The starting design was an 88-residue helical minibinder, set against a GGDEF domain-containing protein from Alteromonadaceae with its first and third helices forming the interface. All structures and outcomes here came from a prediction model, so real binding may differ.

Target sequence: MREQGQLSLVLVHPSYPQRHHSQEKKVIASILEKSVYRATDLVSILNEDDFLLGLFNLNKSGTDVIVDRIIAQTNELKQQFGIEIWAGGFNLSPNKDIRLETVFDELQLFINSPDIHNEKHFSISEYQHH

Starting binder: MKRLRIVVKFAIKLFQEYQETDDPEERAKIVFDAYKELIKDLKKEGELDEDFKSLLKPALERALSGYKEELNKIYSKKEIELLEAALN

Modelled complex:
Amino acid sequence: MREQGQLSLVLVHPSYPQRHHSQEKKVIASILEKSVYRATDLVSILNEDDFLLGLFNLNKSGTDVIVDRIIAQTNELKQQFGIEIWAGGFNLSPNKDIRLETVFDELQLFINSPDIHNEKHFSISEYQHH
Amino acid sequence: MKRLRIVVKFAIKLFQEYQETDDPEERAKIVFDAYKELIKDLKKEGELDEDFKSLLKPALERALSGYKEELNKIYSKKEIELLEAALN
Repeated sequence: MREQGQLSLVLVHPSYPQRHHSQEKKVIASILEKSVYRATDLVSILNEDDFLLGLFNLNKSGTDVIVDRIIAQTNELKQQFGIEIWAGGFNLSPNKDIRLETVFDELQLFINSPDIHNEKHFSISEYQHH
Repeated sequence: MKRLRIVVKFAIKLFQEYQETDDPEERAKIVFDAYKELIKDLKKEGELDEDFKSLLKPALERALSGYKEELNKIYSKKEIELLEAALN
């Protein structure tokens, strides 16, 4: 299966049972930072608790592998602290016609989706221009 | 909202420009300029807090290390140090 240069945008949403969780957030941030390794990869903080990963040259299958690894690495936090991790996003192929507002709107839908909040969801969709 | 827009813009613009060339020096310039713009935009909108800096520092270090030889041909040591200092 040949992959073209692709970008994955992955939202990572931890759910914390404790109101004060700054140490746990830093542990999760460290796990995410250590899970990316390309010069073009980015881990960012979107709001108080959410992260966004930018993963270069990675198709959907490769993105699924990295996200599975992240979830597995946070499993001890779930066992010790009751922290749940949700992840979701989409994979973009090269296209000069990618509309930033459309990508932004779709990520907003993931952030606001009841499904991302209620399940350990791991879904990387191929982006379709609409 | 402001932070998401800035980060998504960074990721997509970097991706689109990076894919249009195979030249290592052009790729290095694209990466460096993308980080410069990202940091500038985050600062302009007040979205570069200490927690985000702690994530951006290793990302920038990874990018600069990955293109060290190419960047040294394009930018002065002062210019590279200035970008790194923007996250201090």

Binder helix 1 ran along a largely hydrophobic surface. Its early turns met target L46 and the helix carrying L100, V103 and F104, while binder F15, further along, lay among target L7, F56 and P94. Binder helix 3 covered the target strand from V43 to I45 and reached toward the loop from Y37 to D41. Two salt bridges crossed the interface, from binder R5 to target E101 and from binder R62 to target E33.

Every mutation below was in the binder, and each mutant was compared with the parent sequence, meaning the best design up to that point.

## Mutant 1: D51Y + R62Q

D51Y + R62Q was heavily disfavored by the calculation. On helix 3, R62 had formed a salt bridge with target E33 and hydrogen bonds to the backbone of target R38 and D41. The shorter, neutral glutamine reached only target Y37, with a backbone hydrogen bond. Y51 settled against target I45, which the aspartate had only grazed. Losing the arginine network was a plausible cause, though the tyrosine may have contributed.

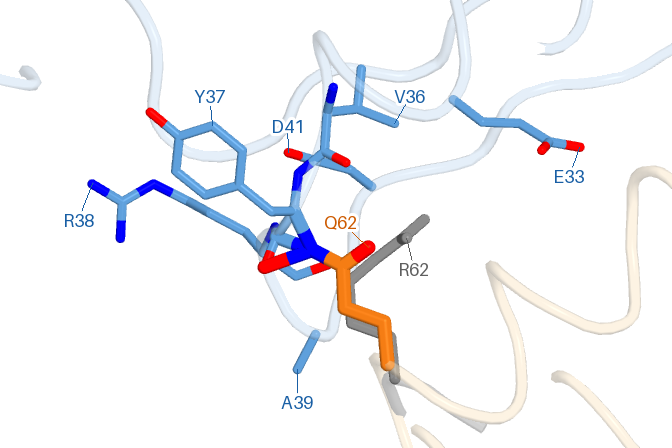
R62Q near target E33, Y37, R38 and D41, with the old side chain gray, the new one orange and target residues blue. These views use one predicted model apiece and draw its polar contacts as dashes; some don't hold up in repeat predictions, and the text doesn't count them.

## Mutant 2: A59G

A59G left predicted binding about where it was. This helix 3 alanine had only brushed target D41 and L42, and glycine made no consistent contact. The methyl group apparently contributed little, and the parent sequence was kept.

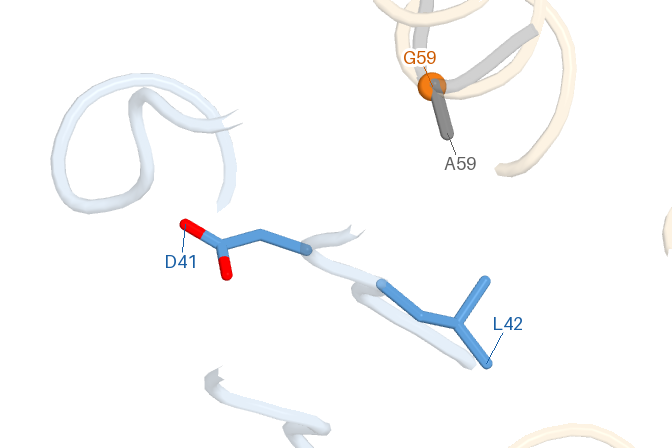
A59G beside target D41 and L42.

## Mutant 3: I12M + L55Q

I12M + L55Q was a poorer predicted binder. On helix 1, M12 retained target L100 and V103 but lost I98. On helix 3, L55 had spread across target A29, V43, S44, I45 and F51, whereas glutamine kept just V43 and I45. A polar amide probably suited this mostly nonpolar patch less well, but the two effects could not be separated.

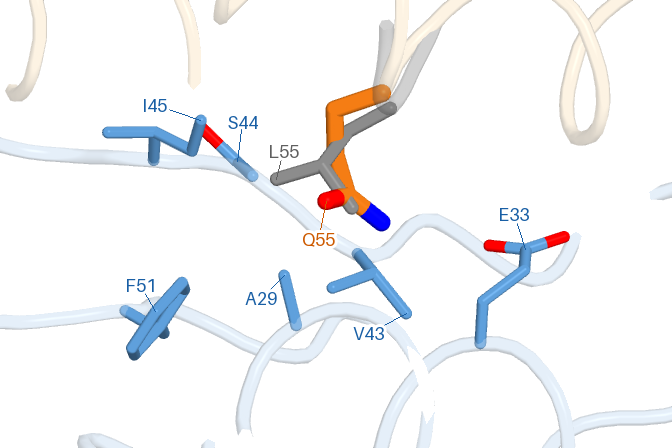
L55Q with target A29, V43, S44, I45 and F51.

## Mutant 4: R5M + P58Y

With R5M + P58Y, the modelled interaction hardly changed. M5 gave up the salt bridge to target E101 but still leaned on target F104, and Y58 lay against target E33 as the proline had. This suggested that the E101 salt bridge was dispensable. Neither mutation was carried forward.

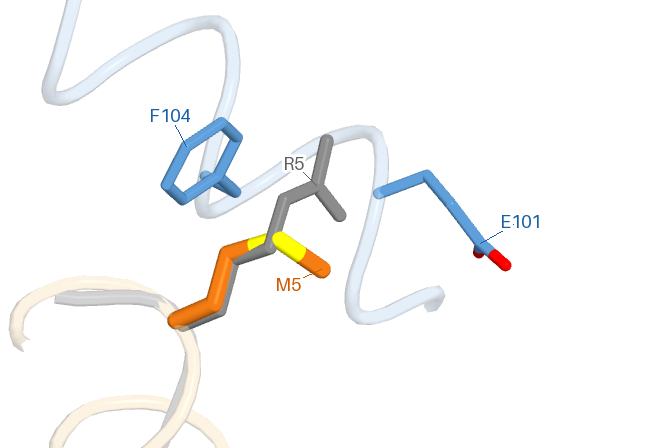
R5M next to target E101 and F104.

## Mutant 5: R62T

Predicted binding was weaker with R62T. Threonine only skimmed target Y37 and R38, losing both the E33 salt bridge and the backbone hydrogen bonds. A new contact between binder A63 and target A39 did not compensate. This single mutation isolated the value of the arginine, whose long, charged side chain could apparently serve a carboxylate and backbone carbonyls together.

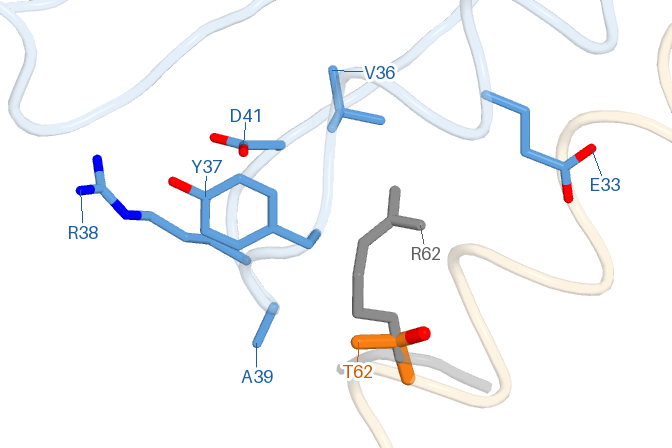
R62T facing target E33 and the loop from V36 to D41.

## Mutant 6: L4T

The calculation had no real preference between L4T and the parent sequence. Near the start of helix 1, threonine preserved the leucine's contacts with target L46 and F104 and lost the one with Q108. A smaller, more polar residue was evidently tolerated, but it was not adopted.

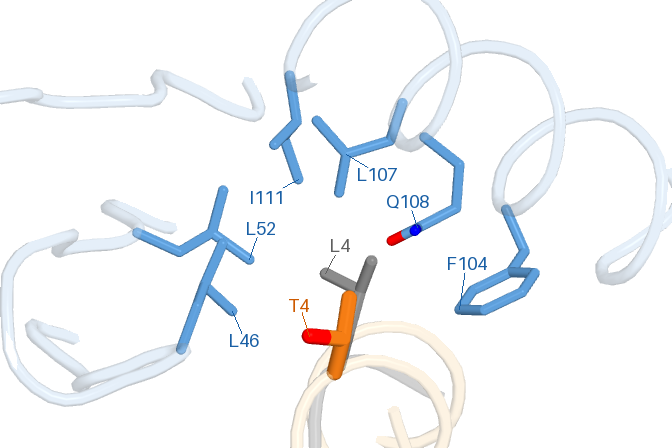
L4T among target L46, F104 and Q108.

## Mutant 7: M1E + L4F

M1E + L4F also came out level in predicted binding. F4 extended the leucine's footprint to target L107 and I111. At the N-terminus, where methionine had made only glancing contact, E1 touched target F104 and hydrogen-bonded to Q108. The added contacts brought no clear benefit, so the parent sequence stood.

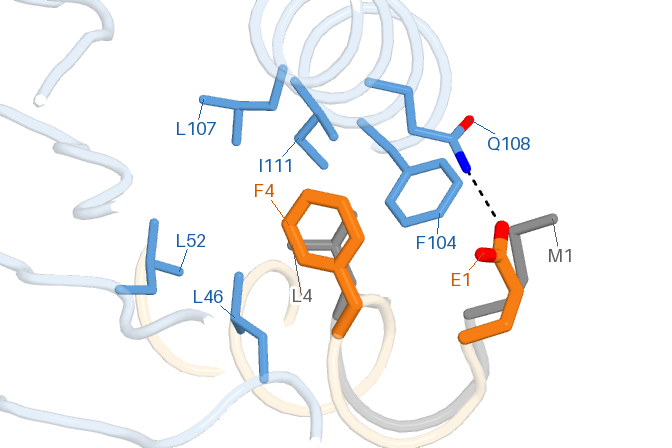
M1E + L4F with target L46, F104, L107, Q108 and I111.

## Mutant 8: I12V

I12V was neither favored nor disfavored by the calculation. Valine, one carbon smaller, stayed against target L100 but no longer reached I98 or V103. Those contacts seemed to matter little, and the isoleucine stayed.

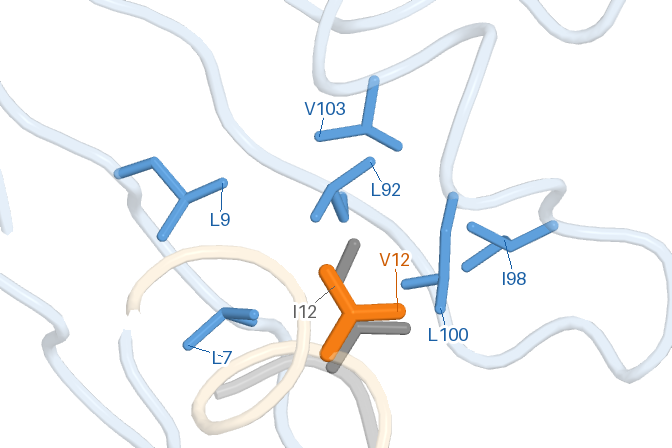
I12V near target I98, L100 and V103.

## Mutant 9: L4H

The modelled interaction got weaker with L4H. Histidine touched target L46 and F104 and lost Q108, just as the tolerated threonine had, so the contacts did not explain the difference. One possibility is that a bulky polar ring was harder to accommodate here than either a small polar group or a nonpolar ring.

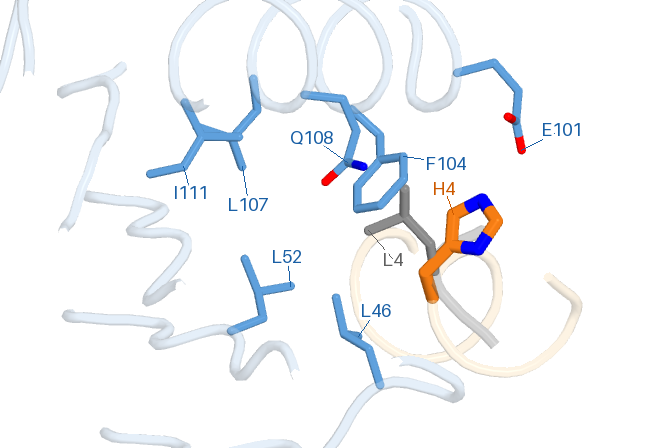
L4H with target L46, F104, L107 and Q108.

## Mutant 10: F10L + R62V

The calculation disfavored F10L + R62V. On helix 1, leucine lost the contact that F10 had made with target L42. V62 touched target Y37 but could form neither the salt bridge nor the side-chain hydrogen bonds of arginine. Given the R62T result, position 62 could have accounted for the decline, leaving the cost of F10L uncertain.

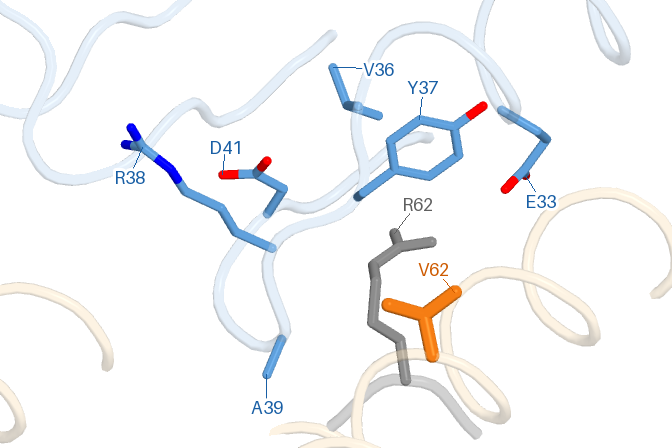
R62V opposite target E33, Y37, R38 and D41.

## Mutant 11: R5F

R5F made little difference to predicted binding and was not kept. The ring lay against target L100 and F104, trading the E101 salt bridge for nonpolar contact. Together with the earlier methionine, this suggested that position 5 needed no charge, at least when the side chain still reached F104.

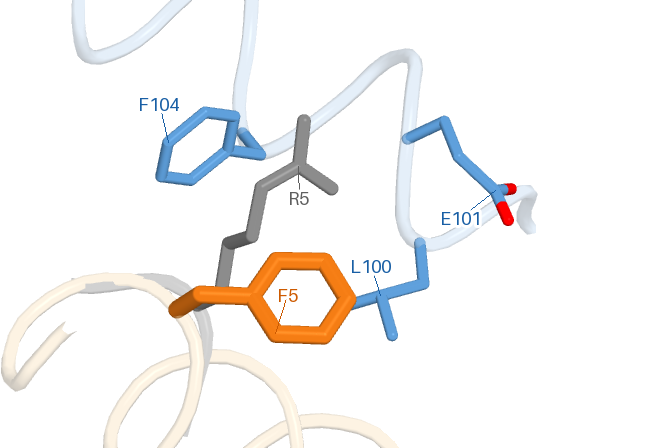
R5F beside target L100, E101 and F104.

## Mutant 12: Q16I + D51E

Q16I + D51E was a better predicted binder and became the parent sequence. On helix 1, I16 exchanged a hydrogen bond to the backbone of target N95 for contact with the loop from P94 to K96. On helix 3, the extra methylene of E51 let it form a salt bridge with target K25 and rest against I45, both of which aspartate had scarcely reached. Either mutation, or both, could have supplied the gain.

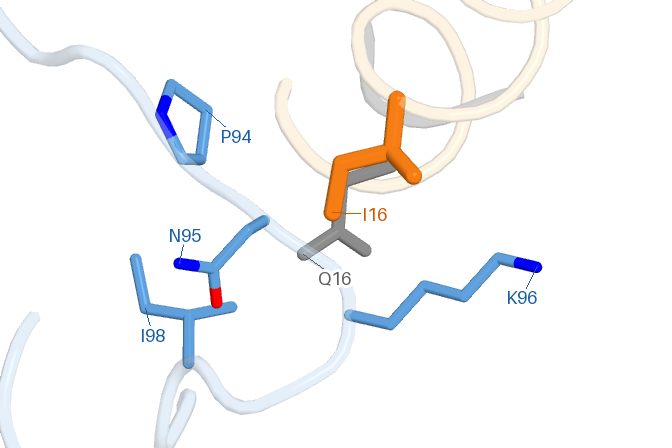
Q16I at the target loop containing P94, N95, K96 and I98.

## Mutant 13: A11L

Predicted binding was stronger with A11L, which joined Q16I and D51E in the parent sequence. The helix 1 alanine had been only marginally in touch with target L7, L9 and F56. Leucine fitted against target L9, L42, G54 and F56 on the sheet. Because G54 has no side chain, it probably left a hydrophobic hollow that leucine could fill. Binder I12 lost target I98 and L100, but the net effect was still favorable.

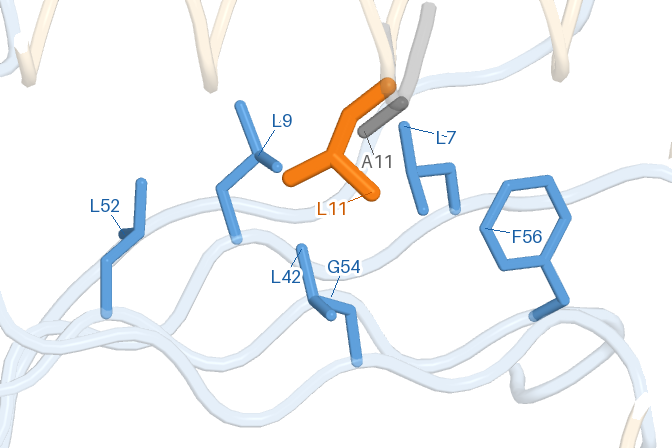
A11L among target L9, L42, G54 and F56.

## Mutant 14: E51D + L56I

E51D + L56I weakened the modelled interaction. Back at aspartate, position 51 lost the salt bridge to target K25 and only grazed I45. Binder L56 had been at the fringe of target L42, and isoleucine made no lasting contact. The result was consistent with glutamate's reach being useful, although a β-branched residue at 56 might also have strained helix 3.

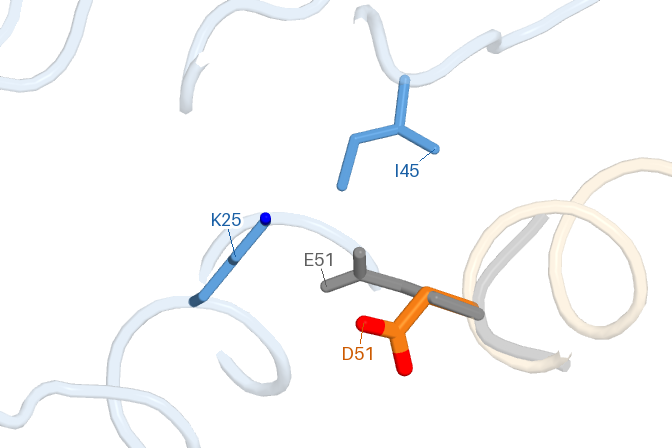
E51D with target K25 and I45.

## Mutant 15: L11M + F15R

L11M + F15R was a much poorer predicted binder. M11 stayed on the sheet, gaining target L7 and losing F56. F15 had been nestled among target Q6, L7, F56, L92, S93, P94 and I98. Arginine kept L7 and F56, touched G5 and hydrogen-bonded to the S93 backbone, but lost L92, P94 and I98. Replacing the ring with a charge in this hydrophobic pocket was the likelier problem, though it was not tested alone.

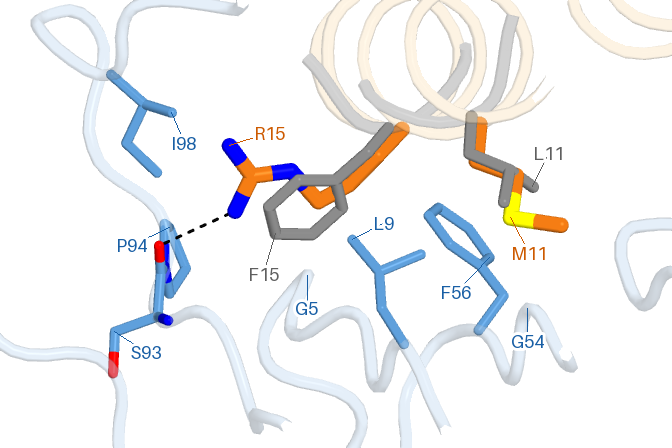
L11M + F15R with target L9, G54, F56, S93, P94 and I98.

## Mutant 16: V8T

With V8T, predicted binding was essentially unchanged. Threonine, similar in shape to valine, remained against target L100 and exchanged V103 for L107. This helix 1 site appeared to accept a neutral hydroxyl, but the parent sequence retained valine.

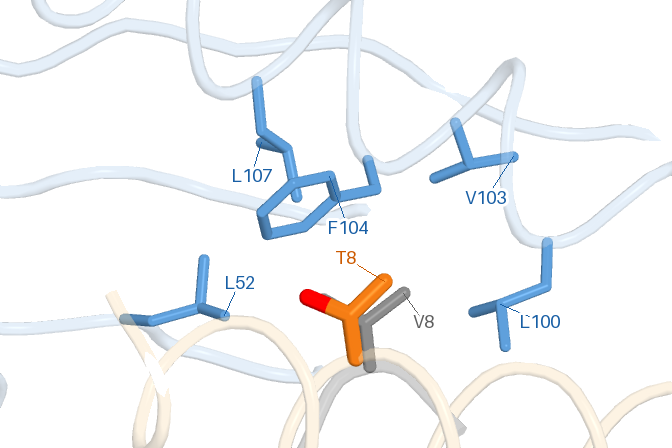
V8T near target L100, V103 and L107.

## Mutant 17: F52V + L56I

The modelled interaction got far weaker with F52V + L56I. Binder F52 had rested on target S44, while the smaller valine only brushed I45. I56, like the leucine, stayed peripheral. Elsewhere, binder R3 lost its hydrogen bond to the target I45 backbone and binder L11 lost target F56. Removing the ring may have unsettled how both helices sat, but L56I had now appeared in two disfavored mutants and could have shared the blame.

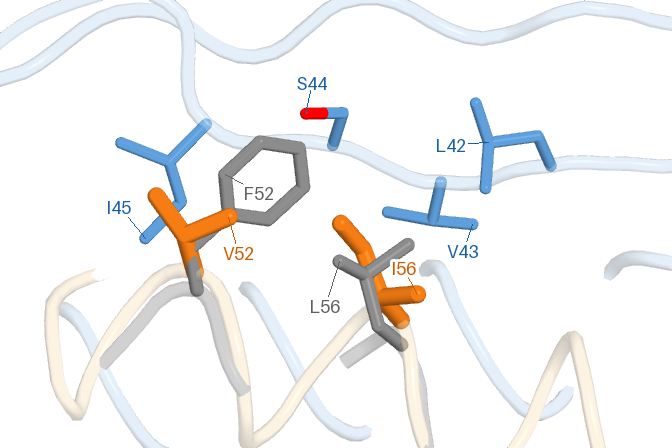
F52V + L56I along target L42, V43, S44 and I45.

## Mutant 18: V8D + F15M

The calculation strongly disfavored V8D + F15M. D8 placed a carboxylate against target L100 and F104, where valine had met L100 and V103. M15 made only faint contacts in the pocket that phenylalanine had occupied. Binder R3, R5 and K9 also lost contacts, suggesting that helix 1 sat less snugly. Both a charge against nonpolar residues and an underfilled pocket were plausible costs.

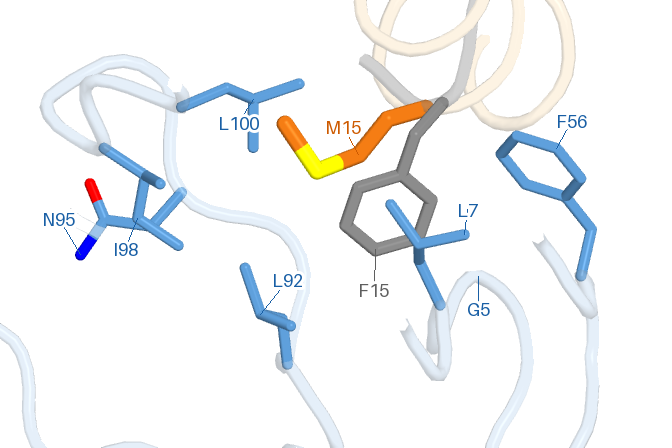
F15M with target L7, F56, L92, N95, I98 and L100.

## Mutant 19: L55V + R62G

Predicted binding was weaker for L55V + R62G. V55 kept target V43 and I45 but lost S44. Glycine removed all the steady contacts at position 62, including the salt bridge to target E33, and may also have loosened the helix. The outcome agreed with the other R62 replacements, so it revealed little about L55V itself.

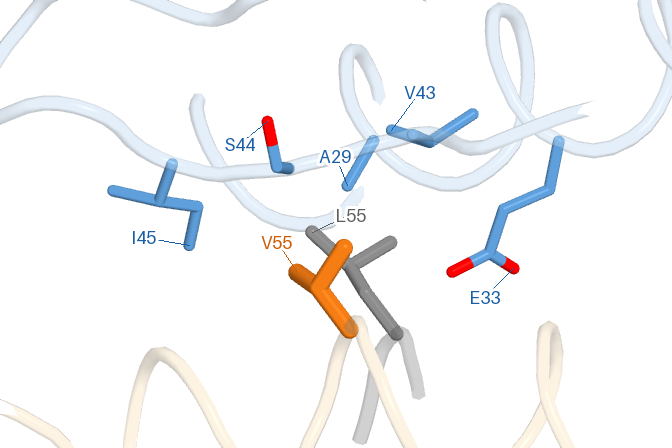
L55V beside target V43, S44 and I45.

## The resulting design

The best design was mutant 13, carrying A11L + Q16I + D51E. It was a much better predicted binder than the start, and its interface was modelled with confidence.

Final binder: MKRLRIVVKFLIKLFIEYQETDDPEERAKIVFDAYKELIKDLKKEGELDEEFKSLLKPALERALSGYKEELNKIYSKKEIELLEAALN

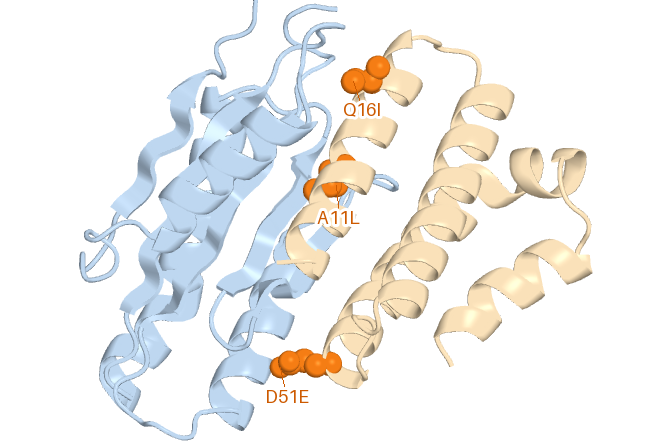
The whole final complex, with the target pale blue, the binder pale orange and the side chains that differ from the start as orange spheres.

## What this target wants

The predictions favored a hydrophobic core on binder helix 1. Leucine at 11, against target L9, L42, G54 and F56, was the one improvement shown by a single mutation. Phenylalanine at 15 occupied the neighboring pocket formed by target L7, F56, L92, P94 and I98. Both mutants that replaced it fared far worse in the calculation, though each carried a second mutation.

On helix 3, the predictions favored long charged side chains around a nonpolar center. Arginine at 62 tied target E33 to the backbone of R38 and D41, and every mutant lacking it was disfavored. Glutamate at 51 reached target K25 and probably explained more of the gain than I16, which had no steady contact in the final model. Between them, binder F52 and L55 covered the target strand from V43 to I45 and looked worth keeping, on evidence from double mutants only.

Binder positions 4, 5, 8, 12 and 59 each tolerated at least one substitution, but neither extra contacts at the N-terminus nor the salt bridge to target E101 had a clear predicted payoff. The calculations argued against shortening R62 or putting histidine at 4 and, less directly, against charges at 8 or 15, a small residue at 52 and isoleucine at 56.